The binder covered a largely helical surface of bacterial ribosomal protein bL17, where exposed hydrophobic side chains lay among arginines, flanked by short glycine-containing loops.

Target sequence: MPQPTKGPRLGGGPAHERLMLANLAAALFAHKSIKTTETKAKRLRPYAERLITFAKRGDLHARRRVLAVIGDKTVVHELFTEIAPLLAEREGGYTRITKLGFRKGDNAPMAQIELVLEPVTPKAKPAKSTAKAAPKSKAPVEETPDEPASEETAEAEAD

Starting minibinder, 66 residues in three helices: GYYRRLLSDAVFDRFDALVYAELRRRGLPDTSENYARVKKEIAMRYPDLFEMVMDFMNEEMEAAAQ

A model of the two together, with the target as the first chain:
């Protein structure tokens, strides 16, 4: 029975190599930035970005698929509830690779791969999020009514 | 297609069933740490099944990107 010896065909090599890729993705999502060899970062990038695109769907089907691949429920939760929303307005380009030179010892070329979580600059202006999140909240305005309590009076149950 | 989606669902369901069955067999609570450890062990115990999981995942991700 011939075995493929090179090249990723039926989705790549053995299961432990696939597990390594999934673990790298989990580490990237957990820490937002990881350092690894340049080769691993380049392999991880398209995989991680596809996982992010998939997570942006936000439905149960996507979550179950990603969980089977990633295997870490905490990481999957963060991907769907924190990371994907931060990247919702971005279309691709969710990761950045920076070369870090060569590791001592084995002289391996190293790279940092990280999530691009900076807010996207709107083309004209934000449509709605800033209007809602504007600090029209009562806390800092400080025009407390009559008996002006301190800010945070939502908790000033002294009354 | 529809048939391919049903096959993909069955592969993922089989993999998940094996992971949870192993958690139950060991009496392990379904914590993130226990799930992650057992999932890794199941993937190595059934490597052809896990490769099918990964292949269907890649296929679905590629289709969604078009």
């Amino acid at each position: 029975m011939p075995q493929p010896t090179k090249g990723p065909r039926l989705g790549g090599g053995p299961a432990h190599e696939r597990l390594m890729l999934a673990n790298l993705a989990a580490a990237l999502f957990a820490h937002k930035s990881i350092k690894t060899t340049e080769t691993k970062a380049k392999r991880l990038r398209p995989y991680a970005e596809r996982l992010i695109t998939f997570a942006k769907r936000g439905d149960l089907h996507a979550r179950r698929r990603v969980l089977a691949v990633i295997g870490d429920k905490t990481v999957v939760h963060e991907l769907f509830t924190e990371i994907a929303p931060l990247l919702a307005e971005r279309e691709g380009g969710y990761t950045r690779i920076t070369k870090l030179g060569f590791r001592k010892g084995d002289n391996a070329p190293m790279a940092q791969i990280e999530l691009v979580l900076e807010p996207v600059t709107p083309k004209a202006k934000p449509a709605k999020s800033t209007a809602k999140a504007a600090p029209k909240s009562k806390a800092p305005v400080e025009e407390t009514p009559d008996e002006p309590a301190s800010e945070e009076t939502a908790e000033a149950e002294a009354d | 297609g529809y048939y391919r989606r049903l096959l993909s669902d069955a592969v993922f369901d089989r993999f998940d069933a094996l992971v949870y069955a192993e958690l139950r067999r060991r009496g392990l609570p379904d914590t993130s740490e226990n799930y992650a450890r057992v999932k890794k062990e199941i993937a190595m115990r059934y490597p052809d099944l896990f490769e099918m999981v990964m292949d269907f995942m890649n296929e679905e991700m590629e289709a969604a990107a078009q």

Every structure here, and every gain or loss in binding, was computed rather than measured.

Let's begin with p.Lys40Asn in binder helix 2, where the lysine had rested against target Leu19. The change was predicted to help binding and was kept in the parent sequence, the best design so far. Asparagine touched the same leucine, so the contacts did not explain the gain, though shedding positive charge near a basic target may have helped.

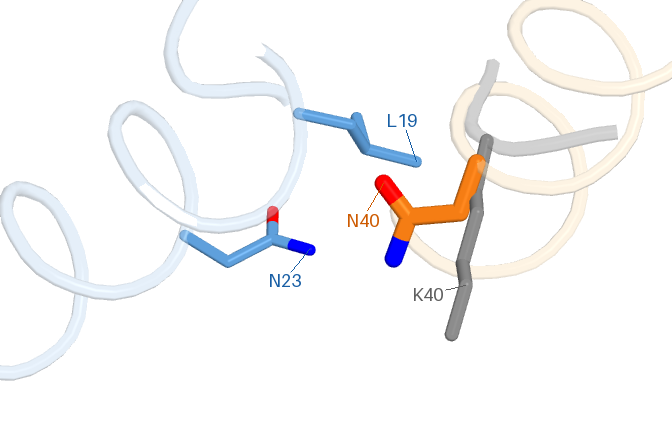
The p.Lys40Asn change, with the old side chain gray, the new one orange, and target Leu19 and Asn23 blue. The close-ups each come from a single predicted structure, whose polar contacts are dashed; only those that persist from model to model count as bonds in the text.

The next candidate combined p.Tyr20Trp in helix 1 with p.Glu51Asn in helix 3. The tyrosine had hydrogen-bonded to target Lys73; the glutamate had touched target Pro14 and bonded to the Ala15 backbone. This candidate was modelled to bind tighter, and both changes were kept. Tryptophan made no lasting contact, while asparagine retained the glutamate's partners and added hydrogen bonds to target Arg18. Those bonds were a plausible cause, but neither change was tested alone.

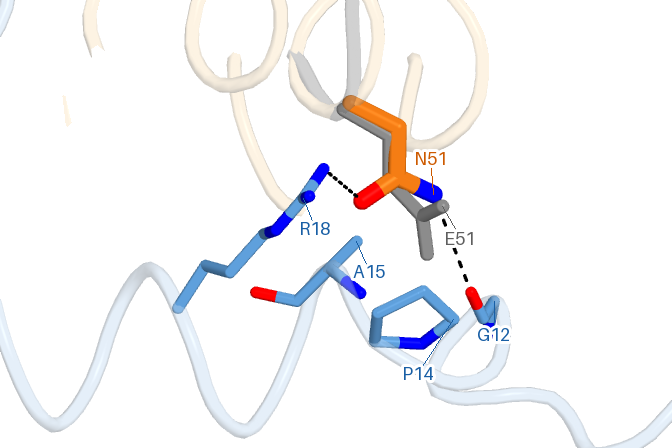
The p.Glu51Asn change near target Pro14, Ala15 and Arg18, with the old binder overlaid on the new pose.

In helix 3, p.Phe50Met replaced a ring lying against target Ala15, Arg18 and Leu19, while p.Asn51Tyr replaced the asparagine bonded to Ala15 and Arg18. With both applied, binding was expected to weaken sharply. Methionine only grazed the target, and tyrosine met target Gly12 and Ala15 without those hydrogen bonds. Either loss could have mattered.

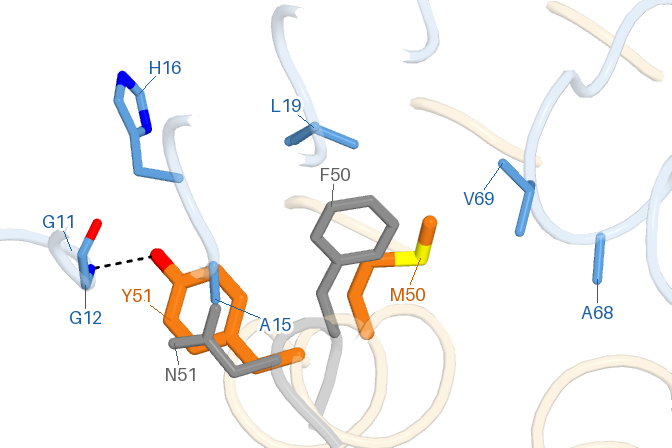
The p.Phe50Met and p.Asn51Tyr changes near target Gly12, Ala15 and Leu19.

In helix 1, p.Ser8Thr altered a serine hydrogen-bonded to target Arg65. The predicted interaction suffered. Threonine scarcely reached the arginine, perhaps because its extra methyl group made the hydroxyl harder to orient within a helix.

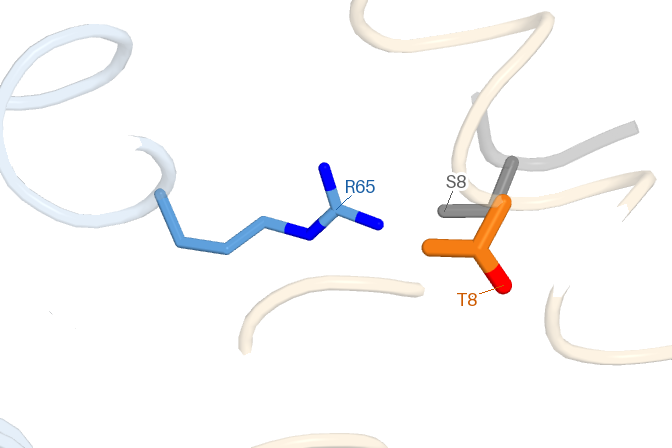
The p.Ser8Thr change beside target Arg65.

One turn along, binder Phe12 lay against target Arg65 and Ala68. Introducing p.Phe12Tyr greatly lowered the computed affinity. Tyrosine kept both partners, leaving no obvious explanation, although partly burying a hydroxyl without a hydrogen bond can be costly.

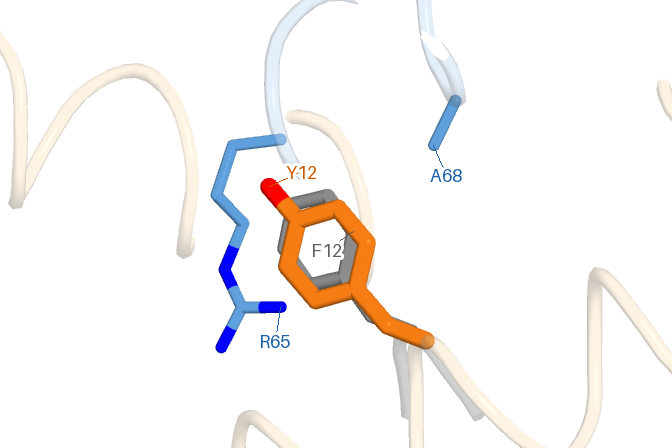
The p.Phe12Tyr change beside target Arg65 and Ala68.

Now consider p.Phe12Glu, which exchanged that same ring for a carboxylate. It was predicted to hurt binding badly. The binder could no longer be placed reliably, suggesting that a charge complementary to arginine was no substitute for the ring's nonpolar surface.

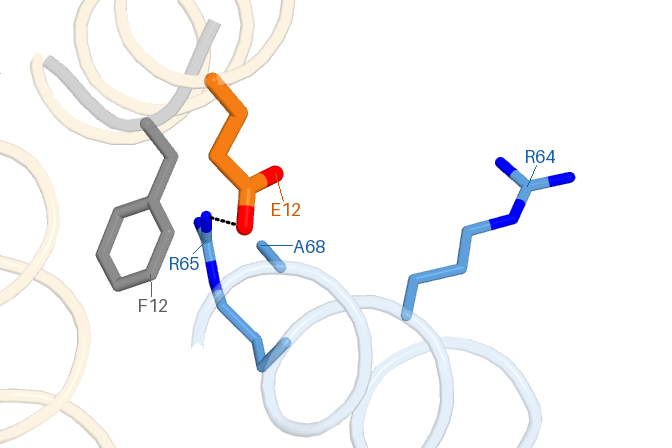
The p.Phe12Glu change near target Arg64, Arg65 and Ala68.

In helix 3, p.Glu60Trp replaced a glutamate that touched target Phe54, hydrogen-bonded to His61 and formed a salt bridge with Arg65. Against the parent sequence, modelled binding was far weaker. Tryptophan leaned on Phe54 and Arg65 but made neither polar link, and binder Ser8 also lost its bond to Arg65. Bulk apparently could not replace that network.

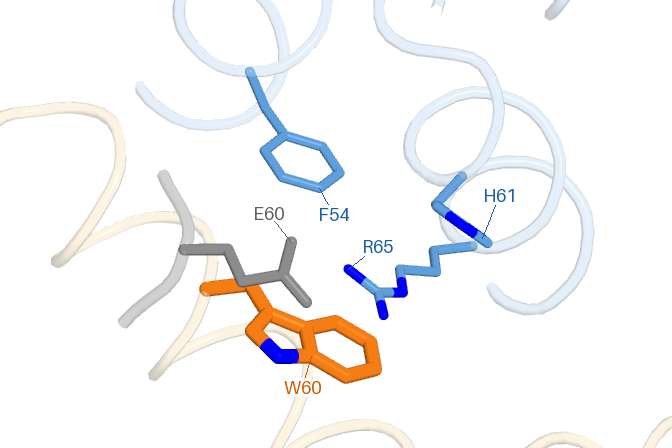
The p.Glu60Trp change among target Phe54, His61 and Arg65.

In helix 2, binder Ser32 hydrogen-bonded to target Thr74, and binder Lys39 to the backbone of target Val69. When p.Ser32Asn and p.Lys39Glu were applied, binding was expected to weaken greatly. No dependable arrangement emerged. Glutamate cannot donate lysine's hydrogen bond, a possible cause, though the two changes were not separated.

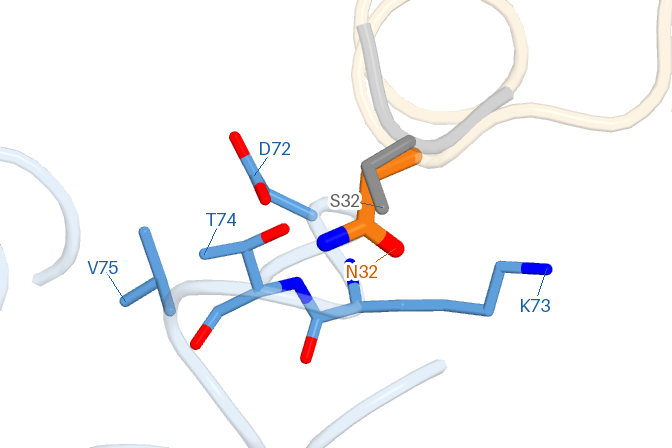
The p.Ser32Asn change near target Asp72, Lys73 and Thr74, overlaid on the earlier design's pose.

Another candidate paired p.Pro47Leu, at a helix 3 proline that just brushed target Ala15, with p.Glu60His, at the glutamate linking target His61 and Arg65. The predicted interaction suffered severely, and the binder's placement was uncertain. Losing the salt bridge or proline's backbone constraint might each have contributed.

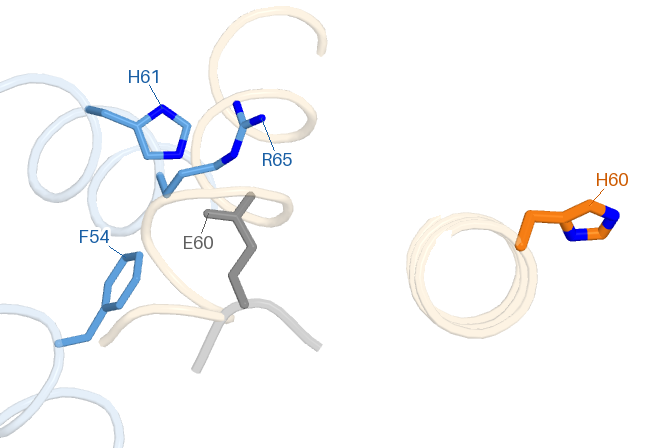
The p.Glu60His change near target Phe54, His61 and Arg65, overlaid on the earlier design's pose.

Binder Asn40 still rested on target Leu19. Introducing p.Asn40Val lowered the predicted affinity. Valine preserved that contact, so packing offered no clear answer. With lysine also behind asparagine, this site seemed to prefer a short, neutral, polar residue.

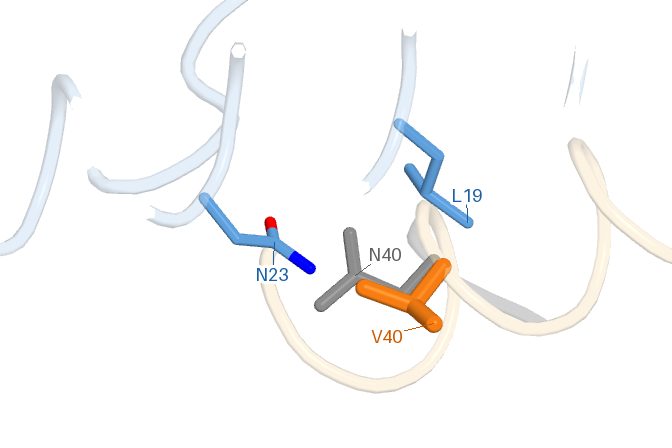
The p.Asn40Val change beside target Leu19 and Asn23.

Take p.Ala64Leu, near the end of helix 3, where alanine touched target Phe54. It was predicted to hurt binding. Leucine reached target Thr53 and Arg57 as well, so a broader footprint was no guarantee of improvement, and the loss remained unexplained.

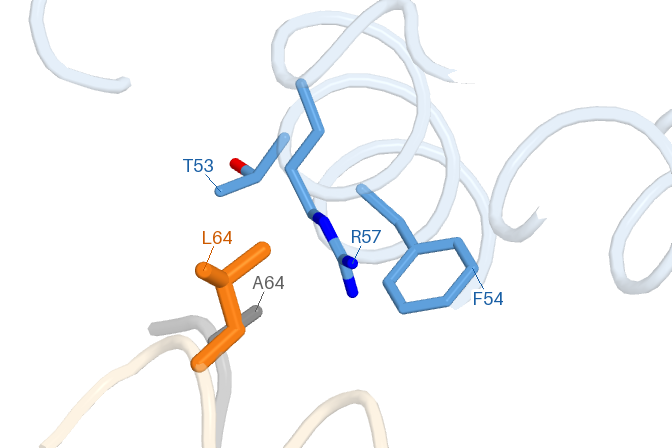
The p.Ala64Leu change beside target Thr53, Phe54 and Arg57.

Then p.Asn51Tyr came alone, replacing the asparagine bonded to target Ala15 and Arg18. This candidate was modelled to bind far more weakly than the parent sequence. Tyrosine lay against Arg18 without the hydrogen bonds, and binder Asp55 lost its salt bridge to that arginine. The ring probably disrupted a compact polar arrangement, even with binder Phe50 left in place.

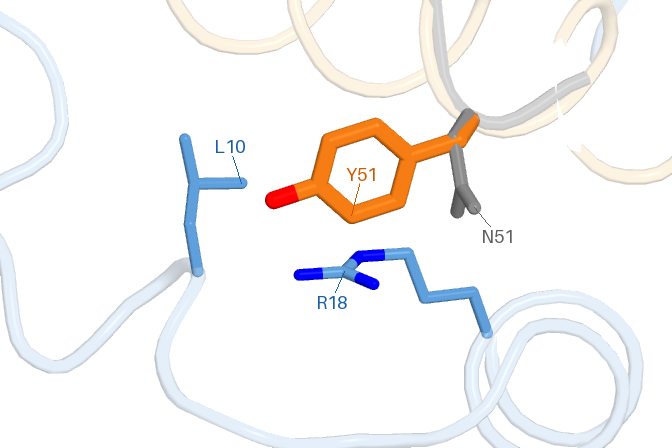
The p.Asn51Tyr change near target Leu10 and Arg18, with the old binder overlaid on the new pose.

In the loop before helix 2, binder Asp30 formed a salt bridge with target Lys73. With p.Asp30Pro applied, binding was expected to strengthen, and the change joined the parent sequence. Proline hardly met the lysine, while binder Ala36 gained contact with target Gly71. A stiffer loop may have been worth more than the charge pair.

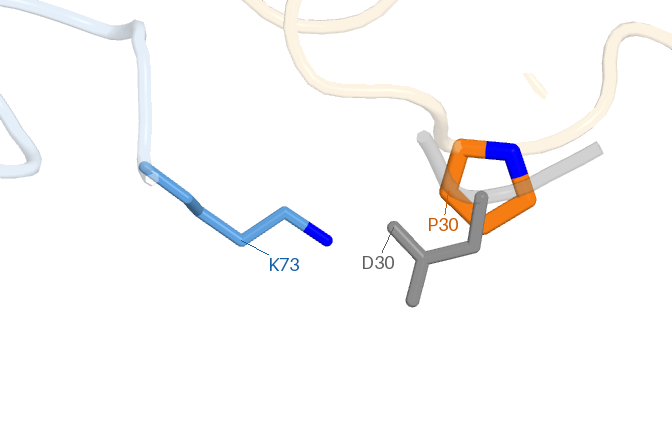
The p.Asp30Pro change beside target Lys73.

Back in helix 1, p.Phe12Trp enlarged the ring resting on target Arg65 and Ala68. The computed interaction suffered greatly. Tryptophan kept both contacts and bonded to the backbone of target Arg64, while binder Ser32 lost its bond to target Thr74. The local contacts gave no clear reason, but all three replacements pointed to a preference for phenylalanine's size and lack of polarity.

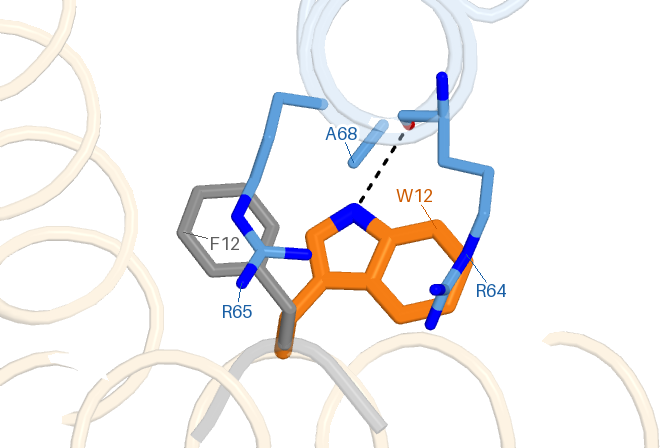
The p.Phe12Trp change beside target Arg64, Arg65 and Ala68.

In the same helix, binder Ser8 bonded to target Arg65, whereas binder Asp13 had no persistent partner on the target. Introducing p.Ser8Tyr with p.Asp13Leu sharply lowered the predicted affinity. Tyrosine only skimmed the arginine, and leucine found no stable contact. The missing hydrogen bond echoed the threonine result, though an exposed leucine could also have cost something.

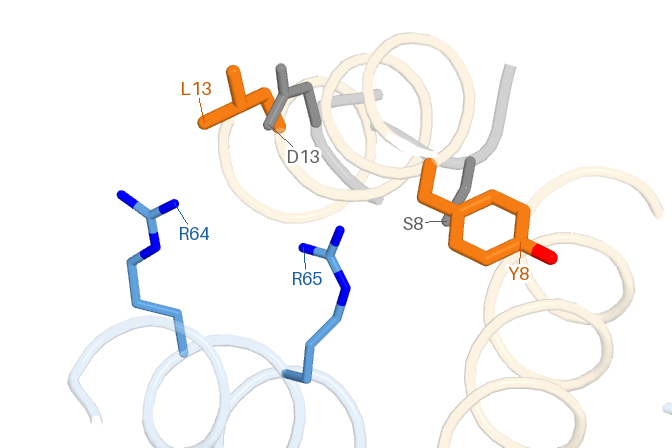
The p.Ser8Tyr and p.Asp13Leu changes near target Arg64 and Arg65.

Let's turn to p.Ala43Leu and p.Pro47Ala, where helix 2 gave way to helix 3. The alanine had touched target Leu19, and the proline by now lay against target Gly12. Together they were predicted to hurt binding severely. No trustworthy complex resulted, so crowding at Leu19 or a loosened turn remained conjectures.

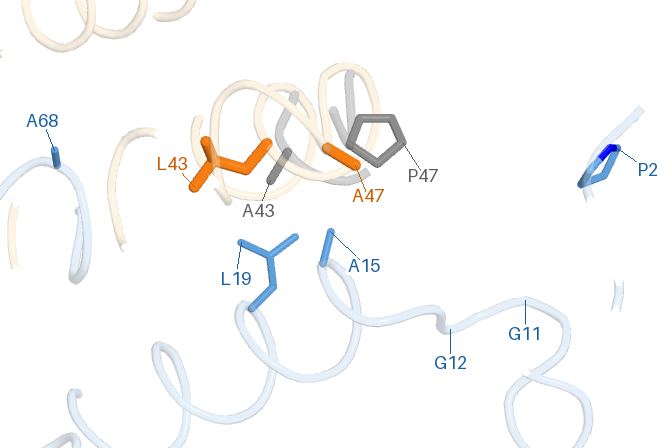
The p.Ala43Leu and p.Pro47Ala changes near target Gly12, Ala15 and Leu19.

In helix 2, p.Ser32His replaced the serine bonded to target Thr74, and p.Tyr35Met a ring resting on target Gly71. This candidate was modelled to bind tighter than the parent sequence, and both changes were kept. Histidine bonded to target Asp72 and spread across Asp72, Lys73 and Thr74, while methionine scarcely reached Gly71. Binder Lys39 also gained a bond to target Asn23 and contacts with Val69 and Ile70. A closer fit around this target loop seemed likely, though neither change could be credited alone.

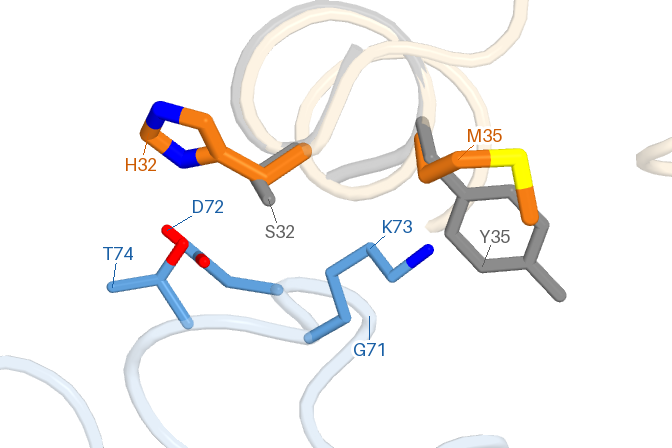
The p.Ser32His and p.Tyr35Met changes beside target Gly71, Asp72, Lys73 and Thr74.

That candidate was the best overall, with a confidently modelled interface and predicted binding far better than the start. It carried p.Tyr20Trp, p.Asp30Pro, p.Ser32His, p.Tyr35Met, p.Lys40Asn and p.Glu51Asn.

Final sequence: GYYRRLLSDAVFDRFDALVWAELRRRGLPPTHENMARVKNEIAMRYPDLFNMVMDFMNEEMEAAAQ

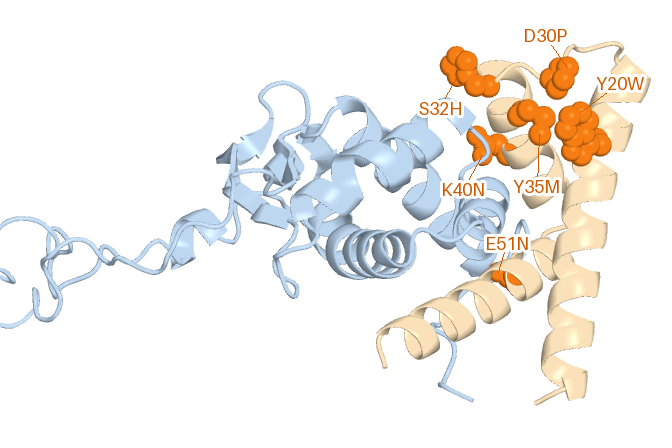
The final complex, with the target pale blue, the binder pale orange and side chains differing from the start as orange spheres.

The predictions favored a binder that surrounded two target arginines with well-fitted partners. Target Arg65 took a small hydroxyl from binder Ser8, carboxylates from Asp9 and Glu60, and the plain ring of Phe12. Target Arg18 took binder Phe50, the compact amide of Asn51 and the charge of Asp55. Binder Met54, Met57 and Met61, never varied, covered the hydrophobic patch around target Tyr47, Phe54 and Val69. Elsewhere in the binder, the predictions favored proline at 30, asparagine at 40, and histidine at 32 together with methionine at 35, with Lys39, Ala43 and Pro47 retained. They argued against replacing Phe12, enlarging Ala64, or trading the hydrogen-bonding side chains at 8, 51 and 60 for bulkier ones.